# A minibinder against a PqqD family protein

Target, a PqqD family protein from Eubacteriales: MKLSPNFLIHVQDDEHLLIPVSDAKFSGVVRGNKTFGAIISCLKDETTEEGIVESLKAQFEGADEEVIKADVAKALSELRKIEAITD

Starting binder, 91 residues: NIKLSFFFVTFVPFEMDEEFLKQEGVKKEAKSTLKALFNAYQDLAKDSNKEASIKADKIKKMLKQWKKQFEKNGIDFSDLLDEDFEYLLEQ

Modelled complex:
Amino acid sequence: MKLSPNFLIHVQDDEHLLIPVSDAKFSGVVRGNKTFGAIISCLKDETTEEGIVESLKAQFEGADEEVIKADVAKALSELRKIEAITD
Amino acid sequence: NIKLSFFFVTFVPFEMDEEFLKQEGVKKEAKSTLKALFNAYQDLAKDSNKEASIKADKIKKMLKQWKKQFEKNGIDFSDLLDEDFEYLLEQ
Repeated sequence: MKLSPNFLIHVQDDEHLLIPVSDAKFSGVVRGNKTFGAIISCLKDETTEEGIVESLKAQFEGADEEVIKADVAKALSELRKIEAITD
Repeated sequence: NIKLSFFFVTFVPFEMDEEFLKQEGVKKEAKSTLKALFNAYQDLAKDSNKEASIKADKIKKMLKQWKKQFEKNGIDFSDLLDEDFEYLLEQ
């Protein structure tokens, strides 16, 4: 899976944005925190849900792995609803 | 050591219906997002790449659409305007 080319990642004042820059069906902007930003950064290249979890574990020392897994699963579910992920 | 106990996202729609506008602080979120879009436009507009130009034009259209939504809903965004932003919106 990877981020759809219809969305642009933009970082502004510690906020991470997904901006629909082509024929995206979602009519708005997605704003997220550092956790969201770390997840979408992993999606710049082909990856897997497990790969994203491992990357977040490496970036956020002391984080509970089960919390990371839940956050990643929720983030991917929301991104698929707006067609921001391609397989 | 940052805990990842909270995944946090906000969906800021281009058409602001009553359901969106009822939420606490969404006008402030929308204004911040408008400024961020303008900054993204400026970054893309500096690039002579054709793909960057296409993306910049898309963001310009979104900025103009959102300006109309702010005006329709009485959201004051004059504090976000500088000379370059006003020029863009008037094109």

The site centred on the target strand bearing V29 and R31, which paired with the binder's first strand. On one side, the binder's N-terminal loop met target helices at F36, D71 and A75. On the other, its second and third helices covered the target's sheet around Q12, L17 and I19.

All structures were modelled, and all binding outcomes were predicted from them rather than measured. Each mutant was made from, and compared with, the best design so far, called the incumbent.

## The loop and the paired strand

S5D replaced a serine that grazed target V67 and D71. The model said the interface was about as strong as before, and the starting design remained the incumbent. D5 formed a salt bridge with target K34, perhaps too exposed to water to add much.

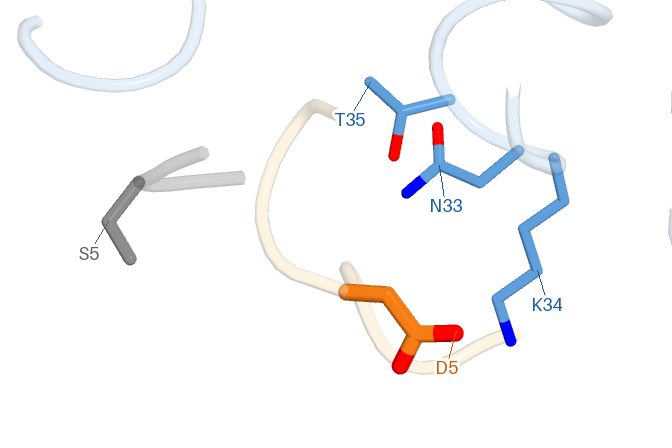
S5D near target N33, K34 and T35, with the old binder laid onto the new pose, the old side chain gray, the new orange and the target blue. Each close-up shows one of several predicted models, with close polar atoms joined by dashes; some don't hold up in repeat predictions, and the text doesn't count them.

F7Y, F11W and A40Y came together. F7 had lain against target F36, D71, K74 and A75, F11 against target F26, V30 and I82, and A40 against target H10. Predicted recognition deteriorated sharply, and the mutant was dropped. Y7 shifted to target G32 and N33, while W11 lost the hydrophobic contacts, suggesting that the larger side chains fitted poorly.

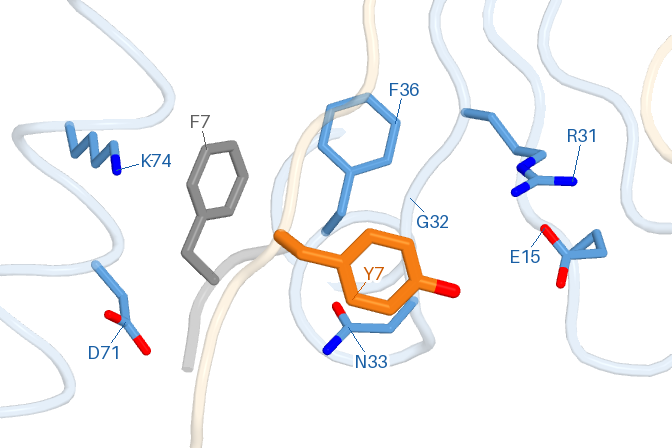
F7Y with target G32, N33, F36, D71 and K74.

V9M lengthened a side chain that touched target V30 and F36. Predicted affinity was higher, and this mutant became the incumbent. M9 kept both neighbours and reached target A75, E78 and L79, so the flexible methionine probably filled space that valine had left empty.

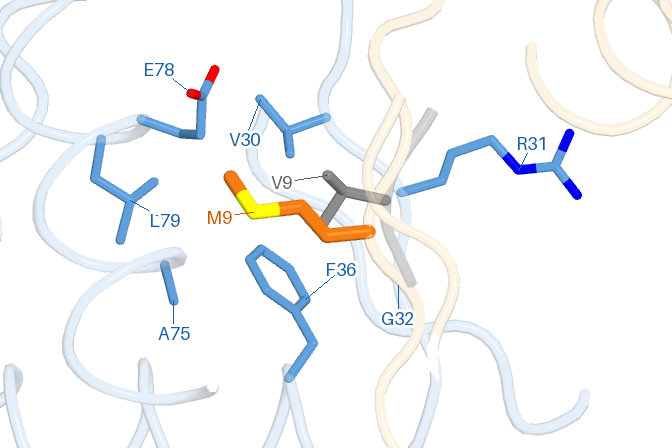
V9M with target V30, F36, A75, E78 and L79.

K3N, F8A and M62I followed. K3 had no lasting contact, F8 lay on target G32 and N33, and M62 on target P20. This variant was computed to bind better, and all three replacements were carried forward. A8 preserved the backbone hydrogen bonds to target N33, N3 stayed free, and I62 only brushed target P20. These contacts did not explain the gain.

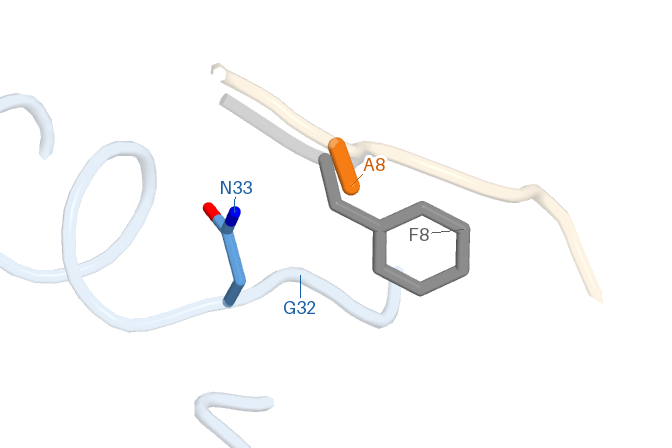
F8A beside target G32 and N33.

## The helices and the groove at position 7

A36S added a hydroxyl to an alanine resting on target Q12. The model said it weakened the interface, and it was set aside. S36 touched target L17 and hydrogen-bonded to target E15, which may not have repaid the cost of stripping water from the hydroxyl.

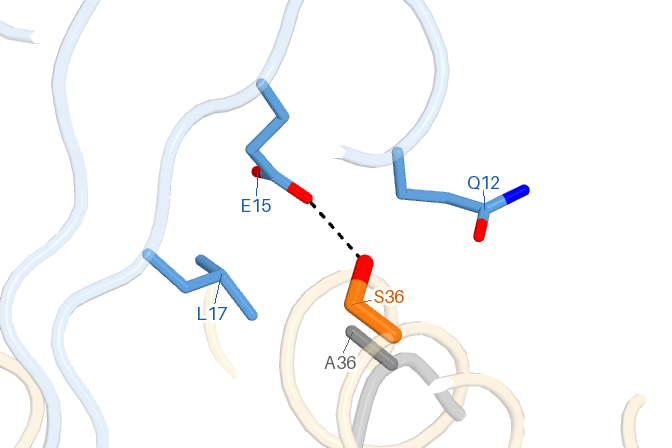
A36S with target Q12, E15 and L17.

F7L was paired with W66Y. F7 occupied the groove lined by target T35, F36, I39, D71, K74 and A75, whereas W66 had no steady partner. Predicted recognition improved, giving a new incumbent. L7 kept most of the groove contacts, binder residues 5 to 7 gained hydrogen bonds to target D71, and Y66 bonded to the backbone of target V29. Either a better-seated loop or the tyrosine could have been responsible.

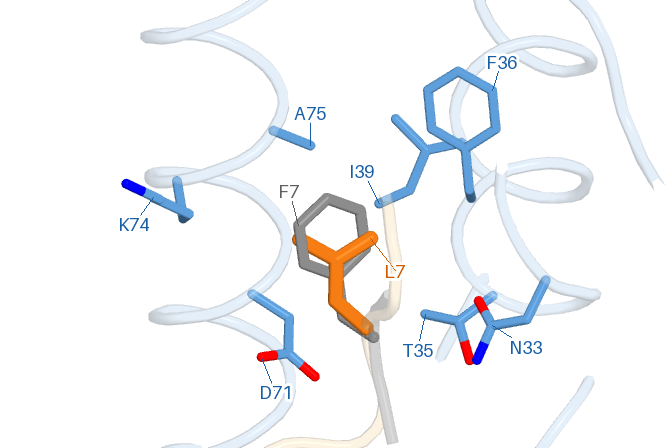
F7L with target T35, F36, I39, D71, K74 and A75.

A36S was next combined with Y87K. A36 now touched target Q12 and L17, and Y87 made no regular contact. Predicted affinity seemed to stay where it was, so the incumbent stood. S36 again bonded to target E15, and K87 found no partner. The serine's earlier penalty apparently depended on context.

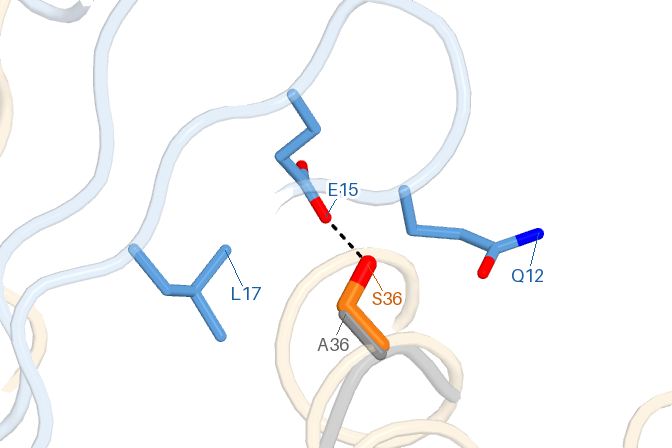
A36S beside target Q12, E15 and L17.

L7F, E29A and N39S altered the groove leucine, a glutamate against target R31 and an asparagine against target Q12. The variant was predicted to bind worse and was discarded. F7 lacked leucine's backbone bond to target D71, and A29 scarcely reached target R31. These losses plausibly outweighed new hydrogen bonds from S39 to target H10 and Q12.

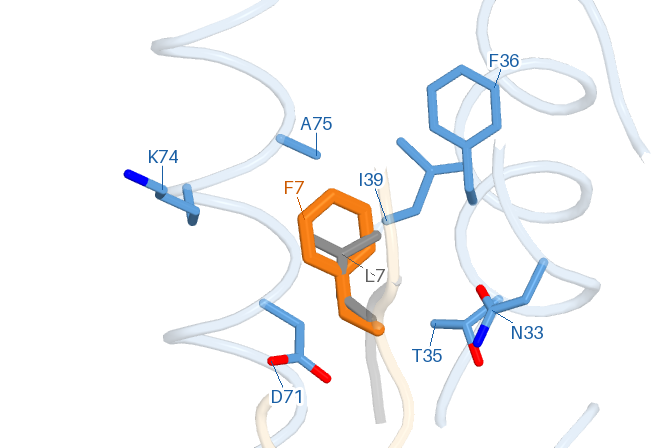
L7F with target T35, F36, D71, K74 and A75.

## The loop and the edge of the sheet

A8F, T10Q and N39S changed residues whose backbones bonded to target N33 and R31, plus the asparagine beside target Q12. The model left the interface about as strong, and none was kept. F8 added contact with target G32, Q10 bonded to target R31, and S39 to target H10 and Q12. Binder S5 and F6 lost their bonds to target D71, possibly cancelling the gains.

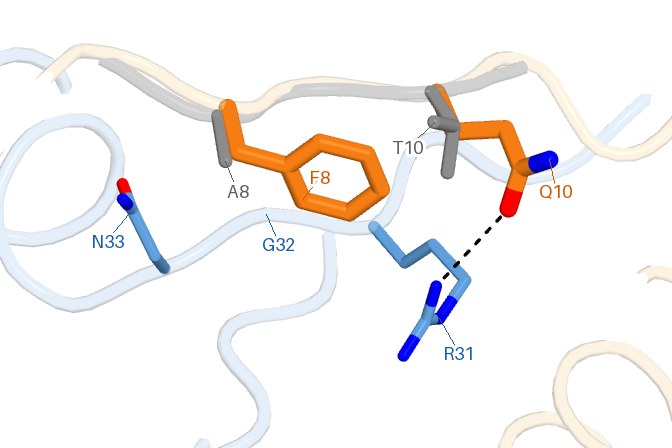
A8F and T10Q along target R31, G32 and N33.

L4V and L7I replaced a leucine skimming target V67 and the leucine in the groove. Predicted recognition continued essentially unaltered, as did the incumbent. I7 lost target K74 and A75 but retained target T35, F36 and the backbone bond to D71, which apparently sufficed. V4 remained peripheral.

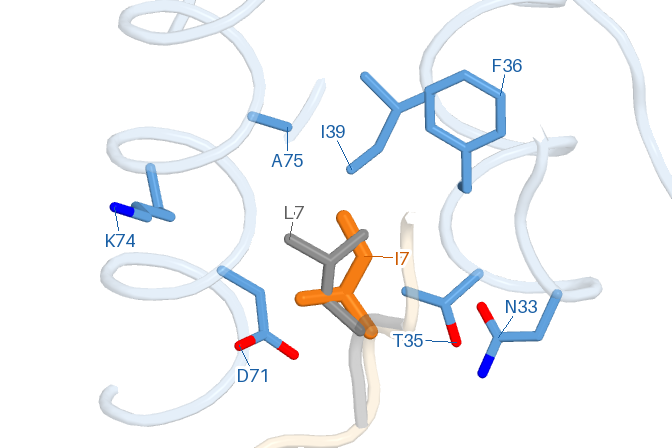
L7I with target T35, F36, D71, K74 and A75.

S5N and A36S replaced the serine bonded to target D71 and the alanine against target Q12 and L17. Affinity appeared little changed in the prediction, and neither was adopted. N5 gave up its hydrogen bond while S36 gained one to target E15, so each bond was either minor or offset by the other.

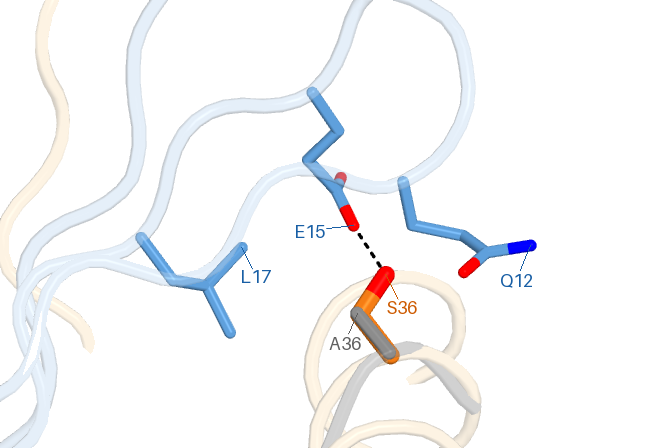
A36S near target Q12, E15 and L17.

S32K and I59W replaced a serine bonded to target E15 and an isoleucine against target I19. This mutant was computed to bind worse and was dropped. W59 still touched target I19, but K32 sat close to target R31, which lost its packing with binder V12 and E29. Repulsion between positive charges was a likely contributor.

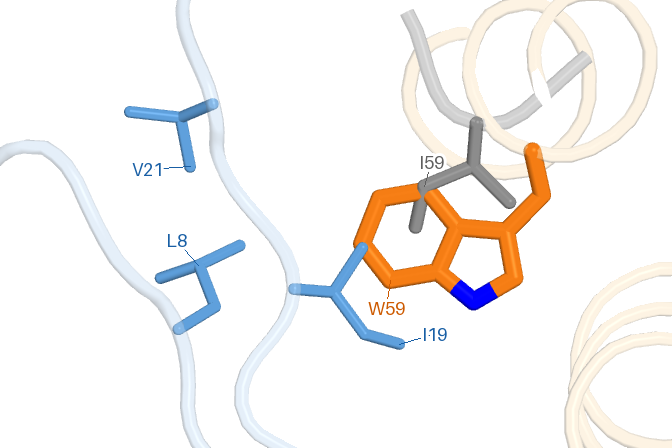
I59W with target L8, I19 and V21.

L7N, N39L and K58Y changed the groove leucine, the asparagine at target Q12 and a lysine over target P20 and V21. The model said the interface was greatly weakened, and the incumbent stayed. L39 and Y58 remained in contact, but N7 left the groove and binder F6 lost backbone bonds to target N33 and T35. The loop probably needed a hydrophobic anchor.

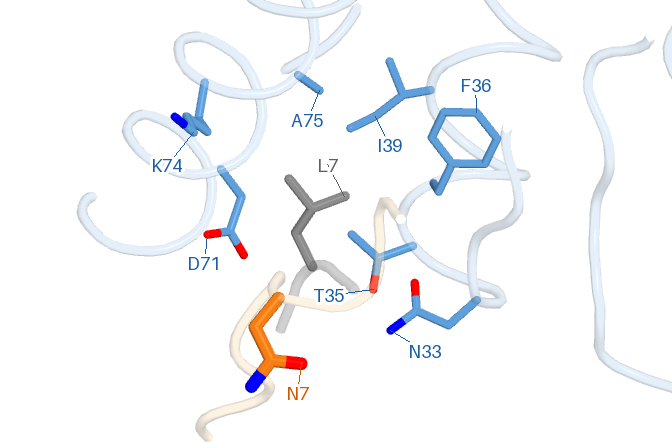
L7N with target N33, T35, F36, D71 and A75.

L7F, A8G and M9T altered the groove leucine, the alanine bonded to target N33 and the methionine against target F36, A75 and E78. Predicted recognition deteriorated, and none was retained. F7 shifted within the groove, G8 lost its backbone bonds, and T9 fell short of target A75 and E78. Glycine's flexibility and threonine's short reach may both have loosened the segment.

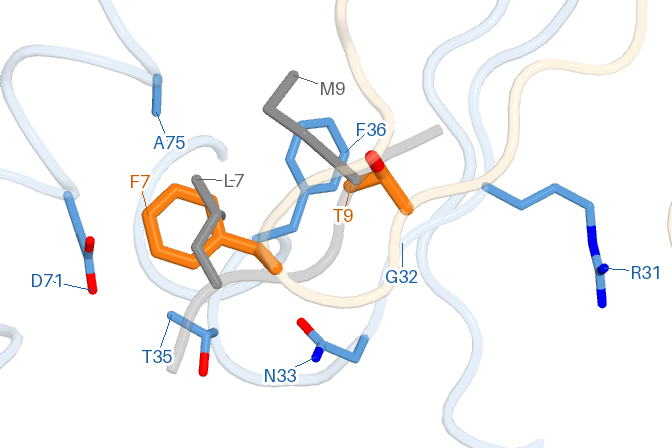
L7F and M9T with target G32, N33, F36, D71 and A75.

## The sheet face and the strand's flanks

F14Y, A40S and I62T each introduced a hydroxyl. F14 had touched target P20, S27 and G28, A40 target H10, and I62 target P20. Predicted affinity was far lower, and the mutant was set aside. Although S40 bonded to target H10 and Q12, both Y14 and T62 lost target P20, whose ring presumably preferred nonpolar cover.

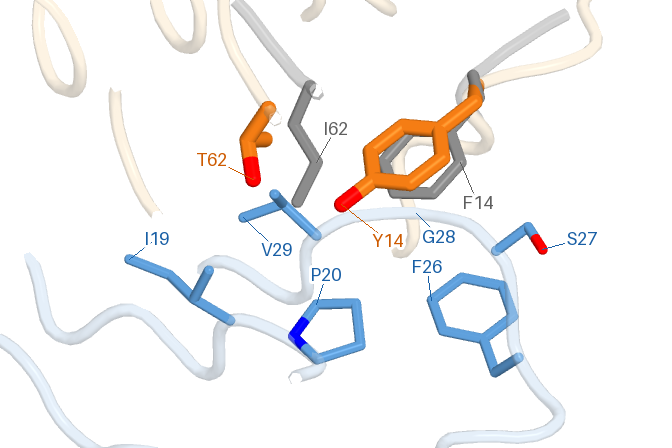
F14Y and I62T with target I19, P20, S27, G28 and V29.

L37I, N39Y and Y66N replaced a leucine spanning target L17, I19 and V29, the asparagine at target Q12, and the tyrosine bonded to target V29. The variant was predicted to bind much worse and was discarded. I37 retained only target V29, Y39 stayed by target Q12, and N66 lost contact. Poorer coverage of the hydrophobic sheet face was the likely cause.

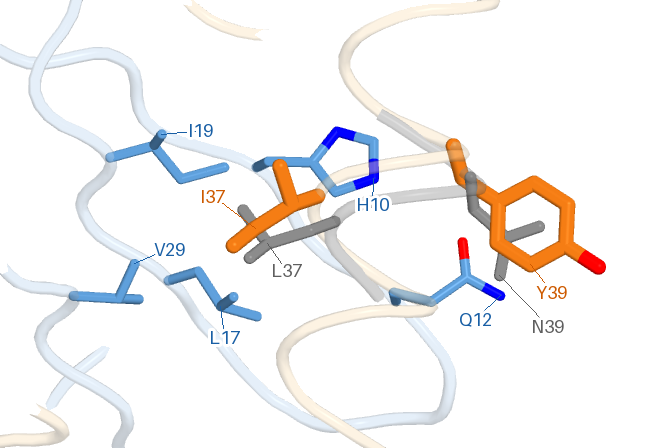
L37I and N39Y with target Q12, L17, I19 and V29.

F11M and E29D replaced the phenylalanine against target F26, V30, E78 and I82 and the glutamate beside target R31. The model left the interface about equally strong, and the incumbent held. M11 kept the same neighbours and D29 formed a salt bridge with target R31, suggesting that both positions tolerated similar chemistry in another shape.

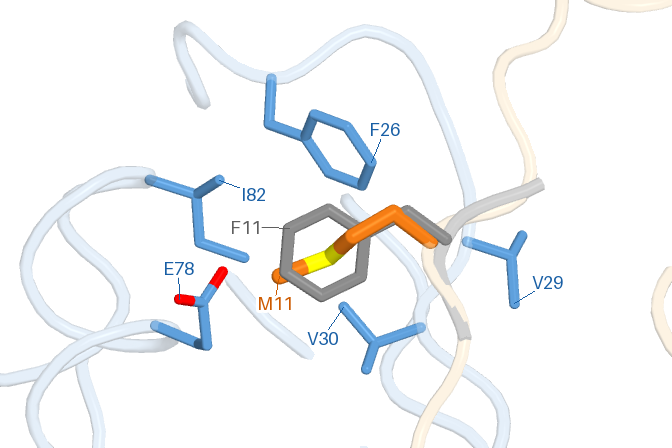
F11M with target F26, V30, E78 and I82.

## The assembled interface

The best design carried K3N, F7L, F8A, V9M, M62I and W66Y. It was predicted to bind far better than the starting design, with a confidently modelled interface.

Its sequence: NINLSFLAMTFVPFEMDEEFLKQEGVKKEAKSTLKALFNAYQDLAKDSNKEASIKADKIKKILKQYKKQFEKNGIDFSDLLDEDFEYLLEQ

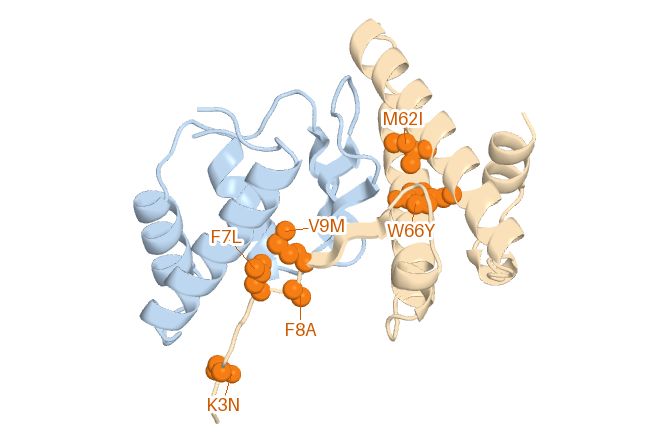
The final complex, target pale blue and binder pale orange, with side chains that differ from the start as orange spheres.

The predictions favored backbone pairing from binder positions 8, 10, 12 and 14 to target N33, R31, V29 and S27, flanked by hydrophobic side chains. The binder fared best with leucine or isoleucine at 7, methionine at 9, and phenylalanine or methionine at 11. Only the gain from M9 was isolated by a single replacement. Across the sheet, the favored set was F14 and I62 at target P20, L37 over target L17 and I19, Y66 at target V29, and an acidic residue at 29 beside target R31.

Extra peripheral hydrogen bonds and salt bridges generally brought no predicted gain. The features to avoid, all inferred from combined replacements, were polar side chains at 7 or around target P20, glycine at 8, tryptophan at 11, and positive charge next to target R31.